The target was a TIGR02453 family protein from an unclassified Mesorhizobium.

Target sequence: MEQGVFFVYIGLDRCFAGVAWWQPGPELLRAMRKAIATKPAEFRGLTGTLKKAGLELDTEGCMKRAPRGFEQVTETDLAQAVRNRHFAVRHTIDPAGIHTSALVDELVDFTLRAKPLLDWGRAIQGKVSAS

Starting binder sequence: MSFGEVVVNIERDRDKLRIRVRARVNVKATIFVNDKEYVSSEIDASSKEFKEFTFDVPEPPPLEVMIMFEFLDSN

This is the structural model for those sequences.
């Protein structure tokens, strides 16, 4: 995927929304990892903003070890971030609320809180596309 | 800068599910039902009307639905 996504998942035992750079292609993923490694203050600014809004980056499916070329990234938060294979935040939805008008406002609020993640990836994606 | 870029309404009517979508930015909307792509459509930011998707709720349960929006506009 070369674009940011917003998604709503409705399943048997849980419902959630997400905003993500989901399964970015190898060039975009490498560029995101490079941005984390070389501009850590900007990345920490992103994660700090997300955390203040009640959002944390998902770590499911991350690599077990540092990606090749990123072994020098040893600070705990940055080392985790470069091992991620996608960059996503999630919002749990009460299944009872799925078919209510309150869902619209809930999802608008979530997407507003998650927008910094989209903006971060768009800046990186724009540089990859230009080269 | 506009926030609240995608509006989603989901209604269940017995054996049918209706999903209505509008977006303030250009998106590609894809609906997956039980991990299979059911339908995909581009939604123009200039449209003021909801785009509607209706499909039968699969039997047997479970029903798992994902609605995914790719933001098509680049900076």
């Amino acid at each position: 995927m070369e674009q940011g996504v917003f998604f709503v998942y409705i399943g048997l035992d849980r419902c959630f929304a997400g905003v993500a750079w989901w399964q970015p292609g190898p060039e975009l993923l490498r560029a995101m990892r490079k941005a984390i490694a070389t501009k850590p203050a900007e990345f920490r600014g992103l994660t700090g903003t997300l955390k203040k809004a009640g959002l944390e980056l998902d770590t499911e499916g991350c690599m077990k070890r540092a990606p090749r070329g990123f072994e020098q990234v040893t600070e705990t938060d940055l080392a985790q971030a470069v091992r991620n294979r996608h960059f996503a935040v999630r919002h749990t939805i009460d299944p009872a609320g799925i078919h209510t008008s309150a869902l619209v406002d809930e999802l608008v609020d979530f997407t507003l809180r998650a927008k910094p993640l989209l903006d971060w990836g768009r800046a990186i994606q724009g540089k990859v596309s230009a080269s | 800068m506009s926030f609240g870029e995608v509006v989603v309404n989901i209604e269940r009517d017995r054996d049918k599910l209706r999903i209505r979508v509008r977006a303030r930015v250009n998106v590609k909307a894809t609906i997956f039902v039980n991990d299979k792509e059911y339908v995909s459509s581009e939604i123009d930011a200039s449209s003021k009307e909801f785009k509607e998707f209706t499909f039968d709720v699969p039997e047997p349960p479970p029903l798992e639905v994902m609605i995914m929006f790719e933001f098509l506009d680049s900076n």

All structures and binding effects described here were predicted by computation, not measured.

## Valine 65 to aspartate

The binder's Val65, in strand 6, shared a backbone hydrogen bond with target Ile10. Aspartate here was predicted to diminish binding greatly, and the variant could not be placed on the target with confidence. A charged residue with little preference for strands may have disrupted the backbone pairing.

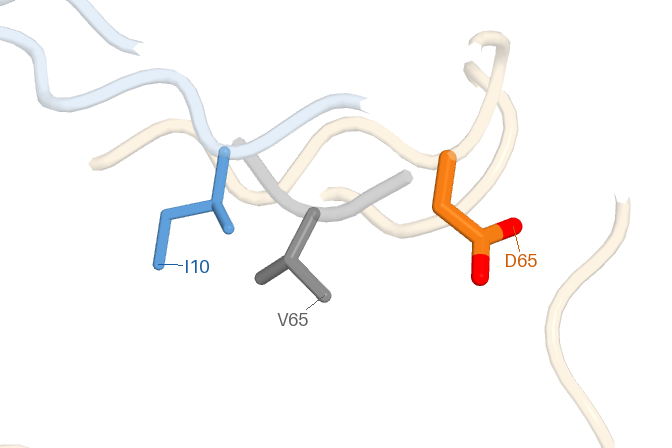
Valine 65 to aspartate near target Ile10, overlaid on the parent's pose, with the old side chain gray, the new one orange and the target blue. The close-ups each come from a single predicted structure, whose polar contacts are dashed; the description keeps to bonds found in a majority of the models.

## Phenylalanine 71 to valine

Further along strand 6, Phe71 made a backbone hydrogen bond with target Gly4 and rested against Gly4, Val5, Phe6 and Leu118. The valine variant was a poorer predicted binder. Val71 only grazed target Gly4, and binder Phe3 moved from target Lys115 to Phe6. Valine was probably too small to fill the ring's place.

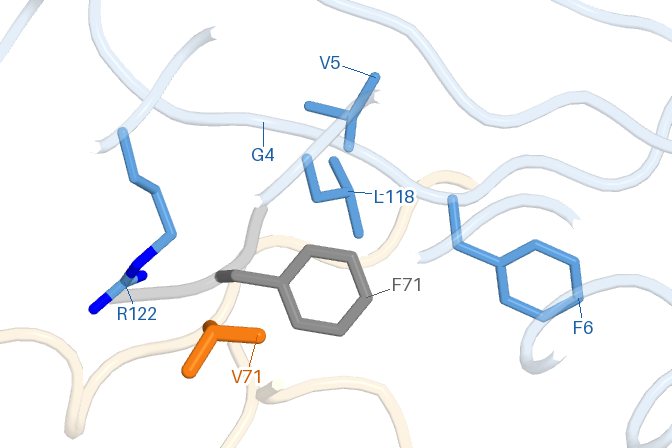
Phenylalanine 71 to valine, with target Gly4, Val5, Phe6 and Leu118.

## Arginine 12 to leucine, phenylalanine 69 to tryptophan

In strand 1, binder Arg12 touched target His99, while Phe69 in strand 6 lay against target Phe6 and paired with its backbone. Together, the substitutions were predicted to destabilize the complex severely. Leu12 had no lasting contact, Trp69 added target Phe7, and binder Val6 and Val7 lost target Phe6 and Val104. Either the lost arginine contact or tryptophan's bulk could have been responsible.

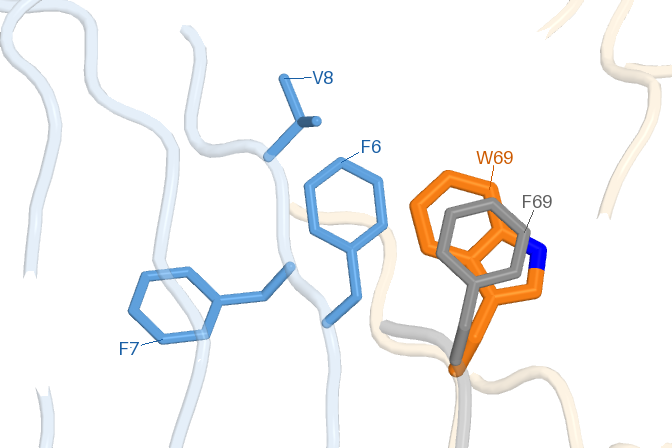
Phenylalanine 69 to tryptophan, with target Phe6, Phe7 and Val8.

## Glutamate 70 to leucine

Glu70 of strand 6 lay against target Met1. Leucine was predicted to diminish binding. It kept that contact and reached target Gln3, while binder Val7 lost target Val104. These small shifts did not clearly explain the result.

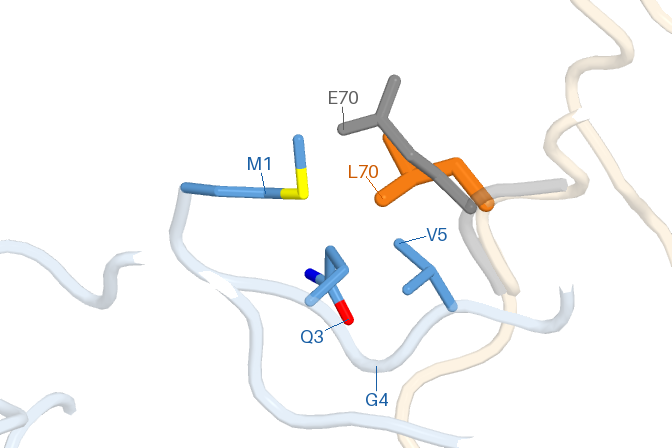
Glutamate 70 to leucine, with target Met1, Gln3, Gly4 and Val5.

## Glutamate 64 to lysine

From the loop before strand 6, Glu64 formed a hydrogen bond with target Tyr9. Lysine left predicted binding about the same, and the substitution was not kept. Lys64 only brushed target Tyr9, Ile10 and Gly11, suggesting that the bond and the negative charge were dispensable.

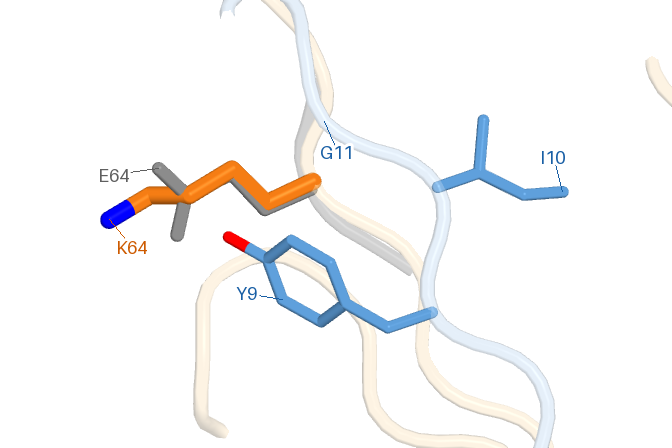
Glutamate 64 to lysine, with target Tyr9, Ile10 and Gly11.

## Isoleucine 10 to histidine

The binder's Ile10, in strand 1, nestled against the target's Ile10 and Ile98 and made a backbone hydrogen bond to its His99. Histidine gave a poorer predicted binder. It touched only target His99, and its polar ring probably suited the two target isoleucines less well.

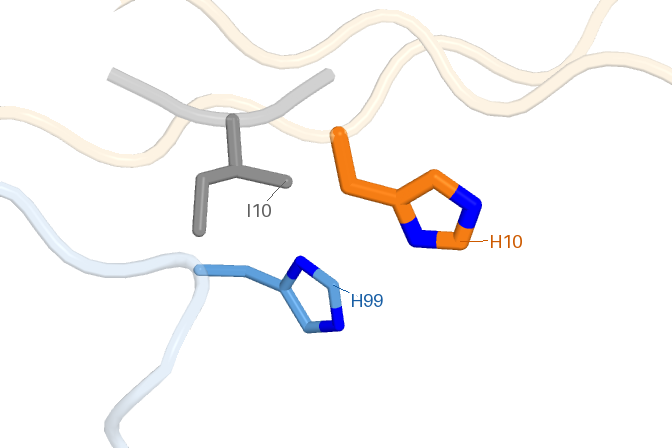
Isoleucine 10 to histidine near target His99, with the parent overlaid on the new pose.

## Phenylalanine 69 to isoleucine

Binder Phe69 met target Phe6 through both packing and a backbone hydrogen bond. Isoleucine was predicted to boost binding, and this variant became the parent sequence. Both interactions survived, and binder Ile67 gained contact with target Val8, although binder Ile10 lost its bond to target His99. Isoleucine's branched, strand-favoring side chain may have let the paired strands fit more closely.

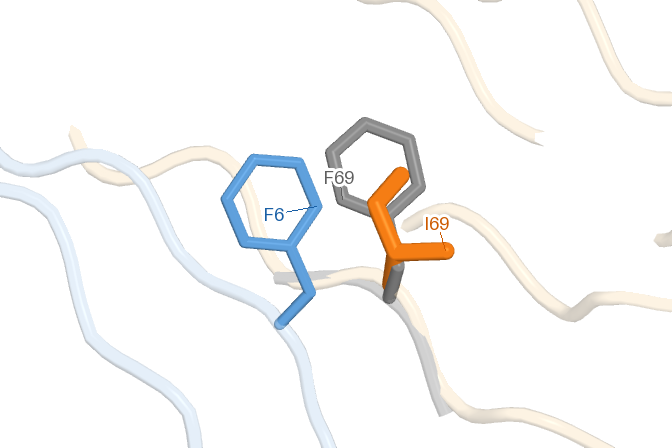
Phenylalanine 69 to isoleucine, with target Phe6.

## Phenylalanine 3 to tyrosine, asparagine 9 to aspartate

In the new parent sequence, loop residue Phe3 leaned on Thr111, Lys115 and Leu118 of a target helix, and Asn9 in strand 1 touched target Val104. Predicted binding hardly changed with the two substitutions, and neither was kept. Tyr3 had no persistent contact, while Asp9 still touched target Val104. The ring's contacts may have contributed little.

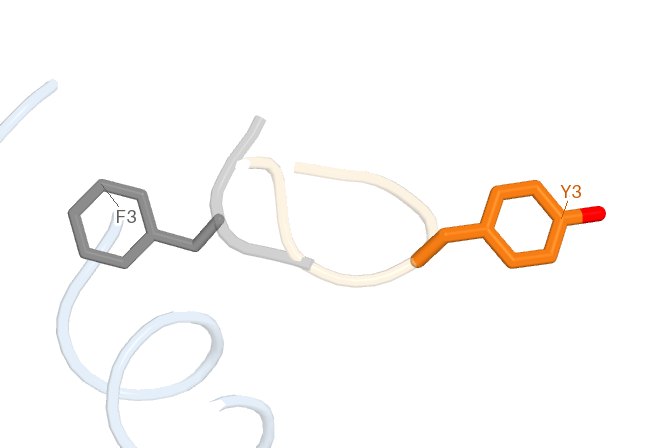
Phenylalanine 3 to tyrosine, with the parent overlaid on the new pose and no target residue near enough to draw.

## Serine 2 to arginine

Ser2, in the binder's N-terminal loop, had no consistent contact with the target. Arginine was predicted to destabilize the complex. It found no partner either, so contacts offered no explanation, though repulsion from target Lys115 and Arg122 was possible.

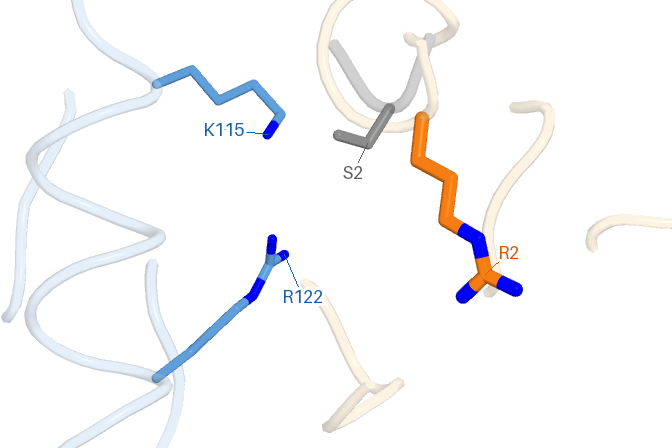
Serine 2 to arginine, with target Lys115 and Arg122.

## Phenylalanine 3 to tyrosine

This variant changed only binder Phe3, which lay against target Thr111, Lys115 and Leu118. It was about as good a predicted binder as the parent sequence, which was retained. Tyr3 again did not settle on the helix, while binder Ile10 regained its backbone bond to target His99, perhaps offsetting a small loss.

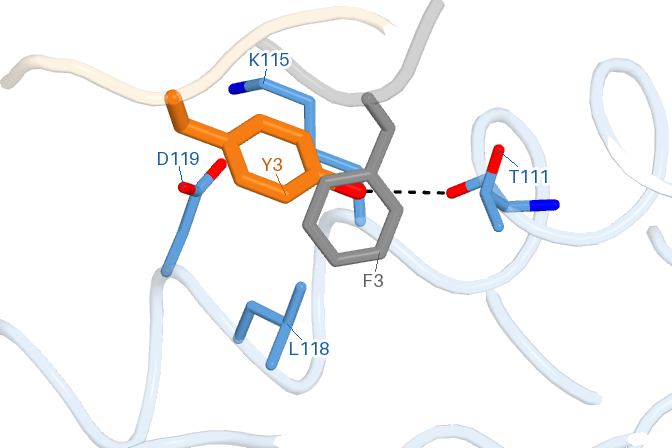
Phenylalanine 3 to tyrosine near target Thr111, Lys115, Leu118 and Asp119, with the parent overlaid on the new pose.

## Glutamate 64 to tyrosine

Binder Glu64 rested on target Tyr9 and hydrogen-bonded to it. Tyrosine made a far poorer predicted binder. It touched Tyr9 without the bond, binder Leu63 gained a backbone bond with target Leu12, and binder Ile67 lost its packing against target Val8. Since lysine had been tolerated, the missing bond was an unlikely cause. The bulky ring may instead have shifted the adjoining strand.

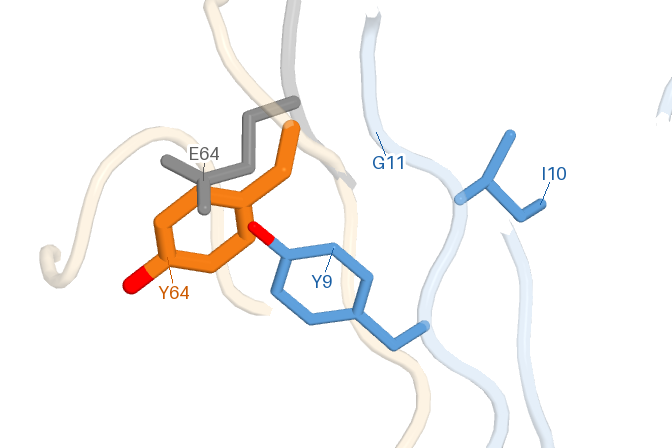
Glutamate 64 to tyrosine, with target Tyr9, Ile10 and Gly11.

## Methionine 66 to tryptophan

Met66 in strand 6 touched target Tyr9. Tryptophan left the predicted stability of the complex essentially unchanged and was not carried forward. It reached target Phe7 and Phe16 as well as Tyr9, so extra aromatic contact on this face of the strand apparently offered little.

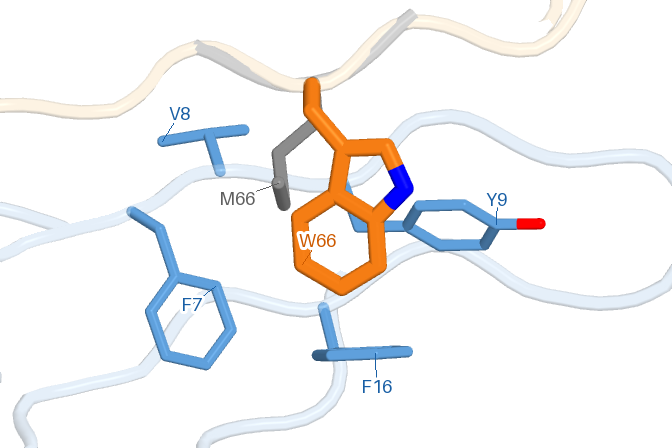
Methionine 66 to tryptophan, with target Phe7, Tyr9 and Phe16.

## Glutamate 11 to serine

Glu11 in strand 1 made only glancing contact with target His99. Serine had no clear effect on predicted binding and was not kept. Its contact was equally faint, as might be expected of a peripheral position, although binder Met1 gained a backbone hydrogen bond to target Lys115.

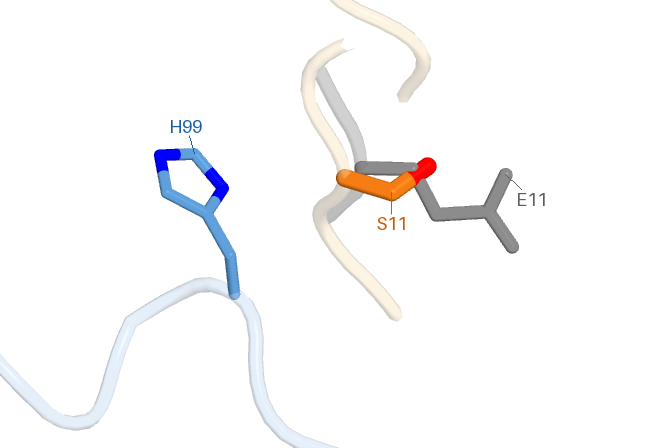
Glutamate 11 to serine, with target His99.

## Phenylalanine 3 to leucine, valine 8 to leucine

Binder Phe3 sat on target Thr111, Lys115 and Leu118, while Val8 in strand 1 scarcely reached target Phe6, Val104 and Leu107. The two substitutions were predicted to stabilize the complex, and both joined Ile69 in the parent sequence. Leu3 contacted target Thr111, Leu112 and Lys115, and Leu8 fitted against target Phe6, Val8 and Leu107. The longer side chain at position 8 may have filled a hydrophobic gap, but neither substitution was tested alone, so the gain belonged to the pair.

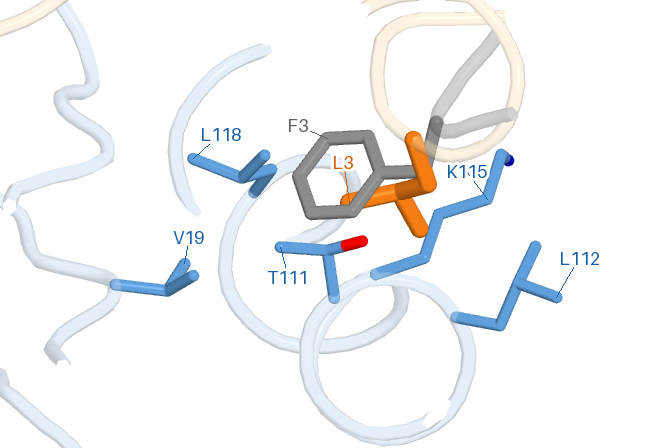
Phenylalanine 3 to leucine, with target Thr111, Leu112, Lys115 and Leu118.

## Isoleucine 69 to phenylalanine

Binder Ile69 touched target Phe6 and paired with its backbone. Restoring phenylalanine was predicted to diminish binding. Both interactions remained, but others shifted: binder Asn9 and Leu63 lost target Val104 and Leu12, while binder Val6, Ile10 and Met66 gained target Phe6, His99 and Phe7. The result again suggested that isoleucine fitted this strand better.

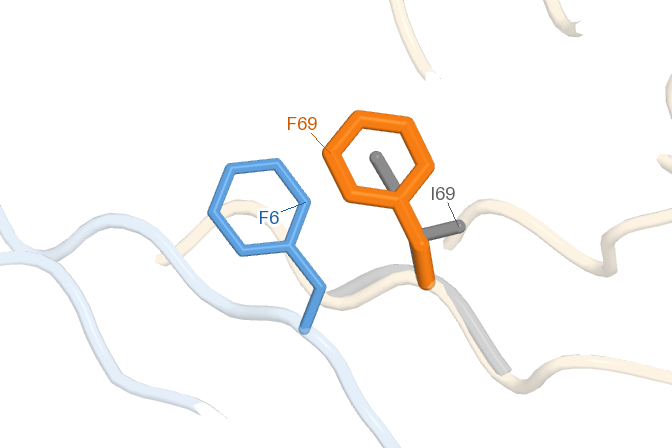
Isoleucine 69 to phenylalanine, with target Phe6.

## Methionine 1 to phenylalanine

At the binder's N-terminus, Met1 skimmed target Leu112 and Lys115. The phenylalanine variant was a poorer predicted binder. Phe1 held no stable contact, and binder Pro62 replaced Leu63 against target Leu12. These minor changes left the cause unclear.

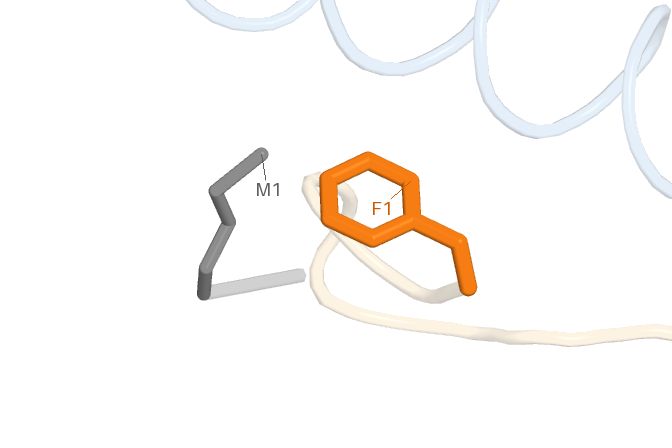
Methionine 1 to phenylalanine, with the parent overlaid on the new pose and no target residue near enough to draw.

## Glutamate 70 to tyrosine

In the parent sequence, Glu70 contacted target Met1 and Val5. Tyrosine was predicted to bind about equally well and was not adopted. It added target Gln3, while other binder residues both gained and lost contacts. As with leucine here, reaching Gln3 seemed to bring no net benefit.

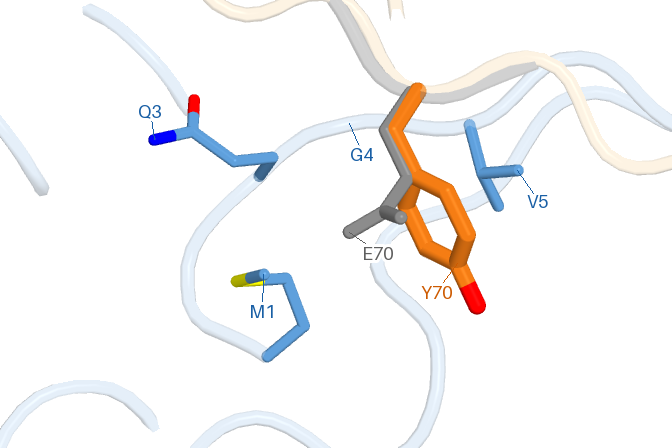
Glutamate 70 to tyrosine, with target Met1, Gln3, Gly4 and Val5.

## Final design and target preferences

The best design combined phenylalanine 3 to leucine, valine 8 to leucine and phenylalanine 69 to isoleucine. It was a far better predicted binder than the starting sequence, and its interface was modelled with confidence.

Final binder sequence: MSLGEVVLNIERDRDKLRIRVRARVNVKATIFVNDKEYVSSEIDASSKEFKEFTFDVPEPPPLEVMIMIEFLDSN

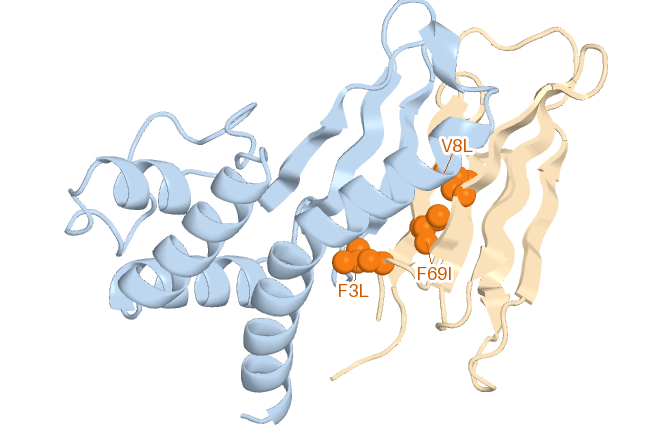
The final complex, with the target pale blue, the binder pale orange and the substituted side chains as orange spheres.

The predictions favored a binder strand whose positions 65, 67, 69 and 71 paired with the backbone of target Ile10, Val8, Phe6 and Gly4. The best design had branched hydrophobic residues at the first three, with isoleucine preferred to phenylalanine at 69, and a large ring at 71 reaching target Leu118. Leucines at binder positions 3 and 8 were favored as a pair, covering the target helix and the neighboring Phe6 and Val8. Isoleucine was preferred to histidine at binder position 10, and Arg12 remained to hydrogen-bond with target His99.

On the binder, the predictions most strongly disfavored aspartate at 65, tyrosine at 64, and leucine at 12 combined with tryptophan at 69. They also went against valine at 71, leucine at 70, arginine at 2 and phenylalanine at 1. Aromatic residues at 66 and 70 touched more of the target without improving predicted binding.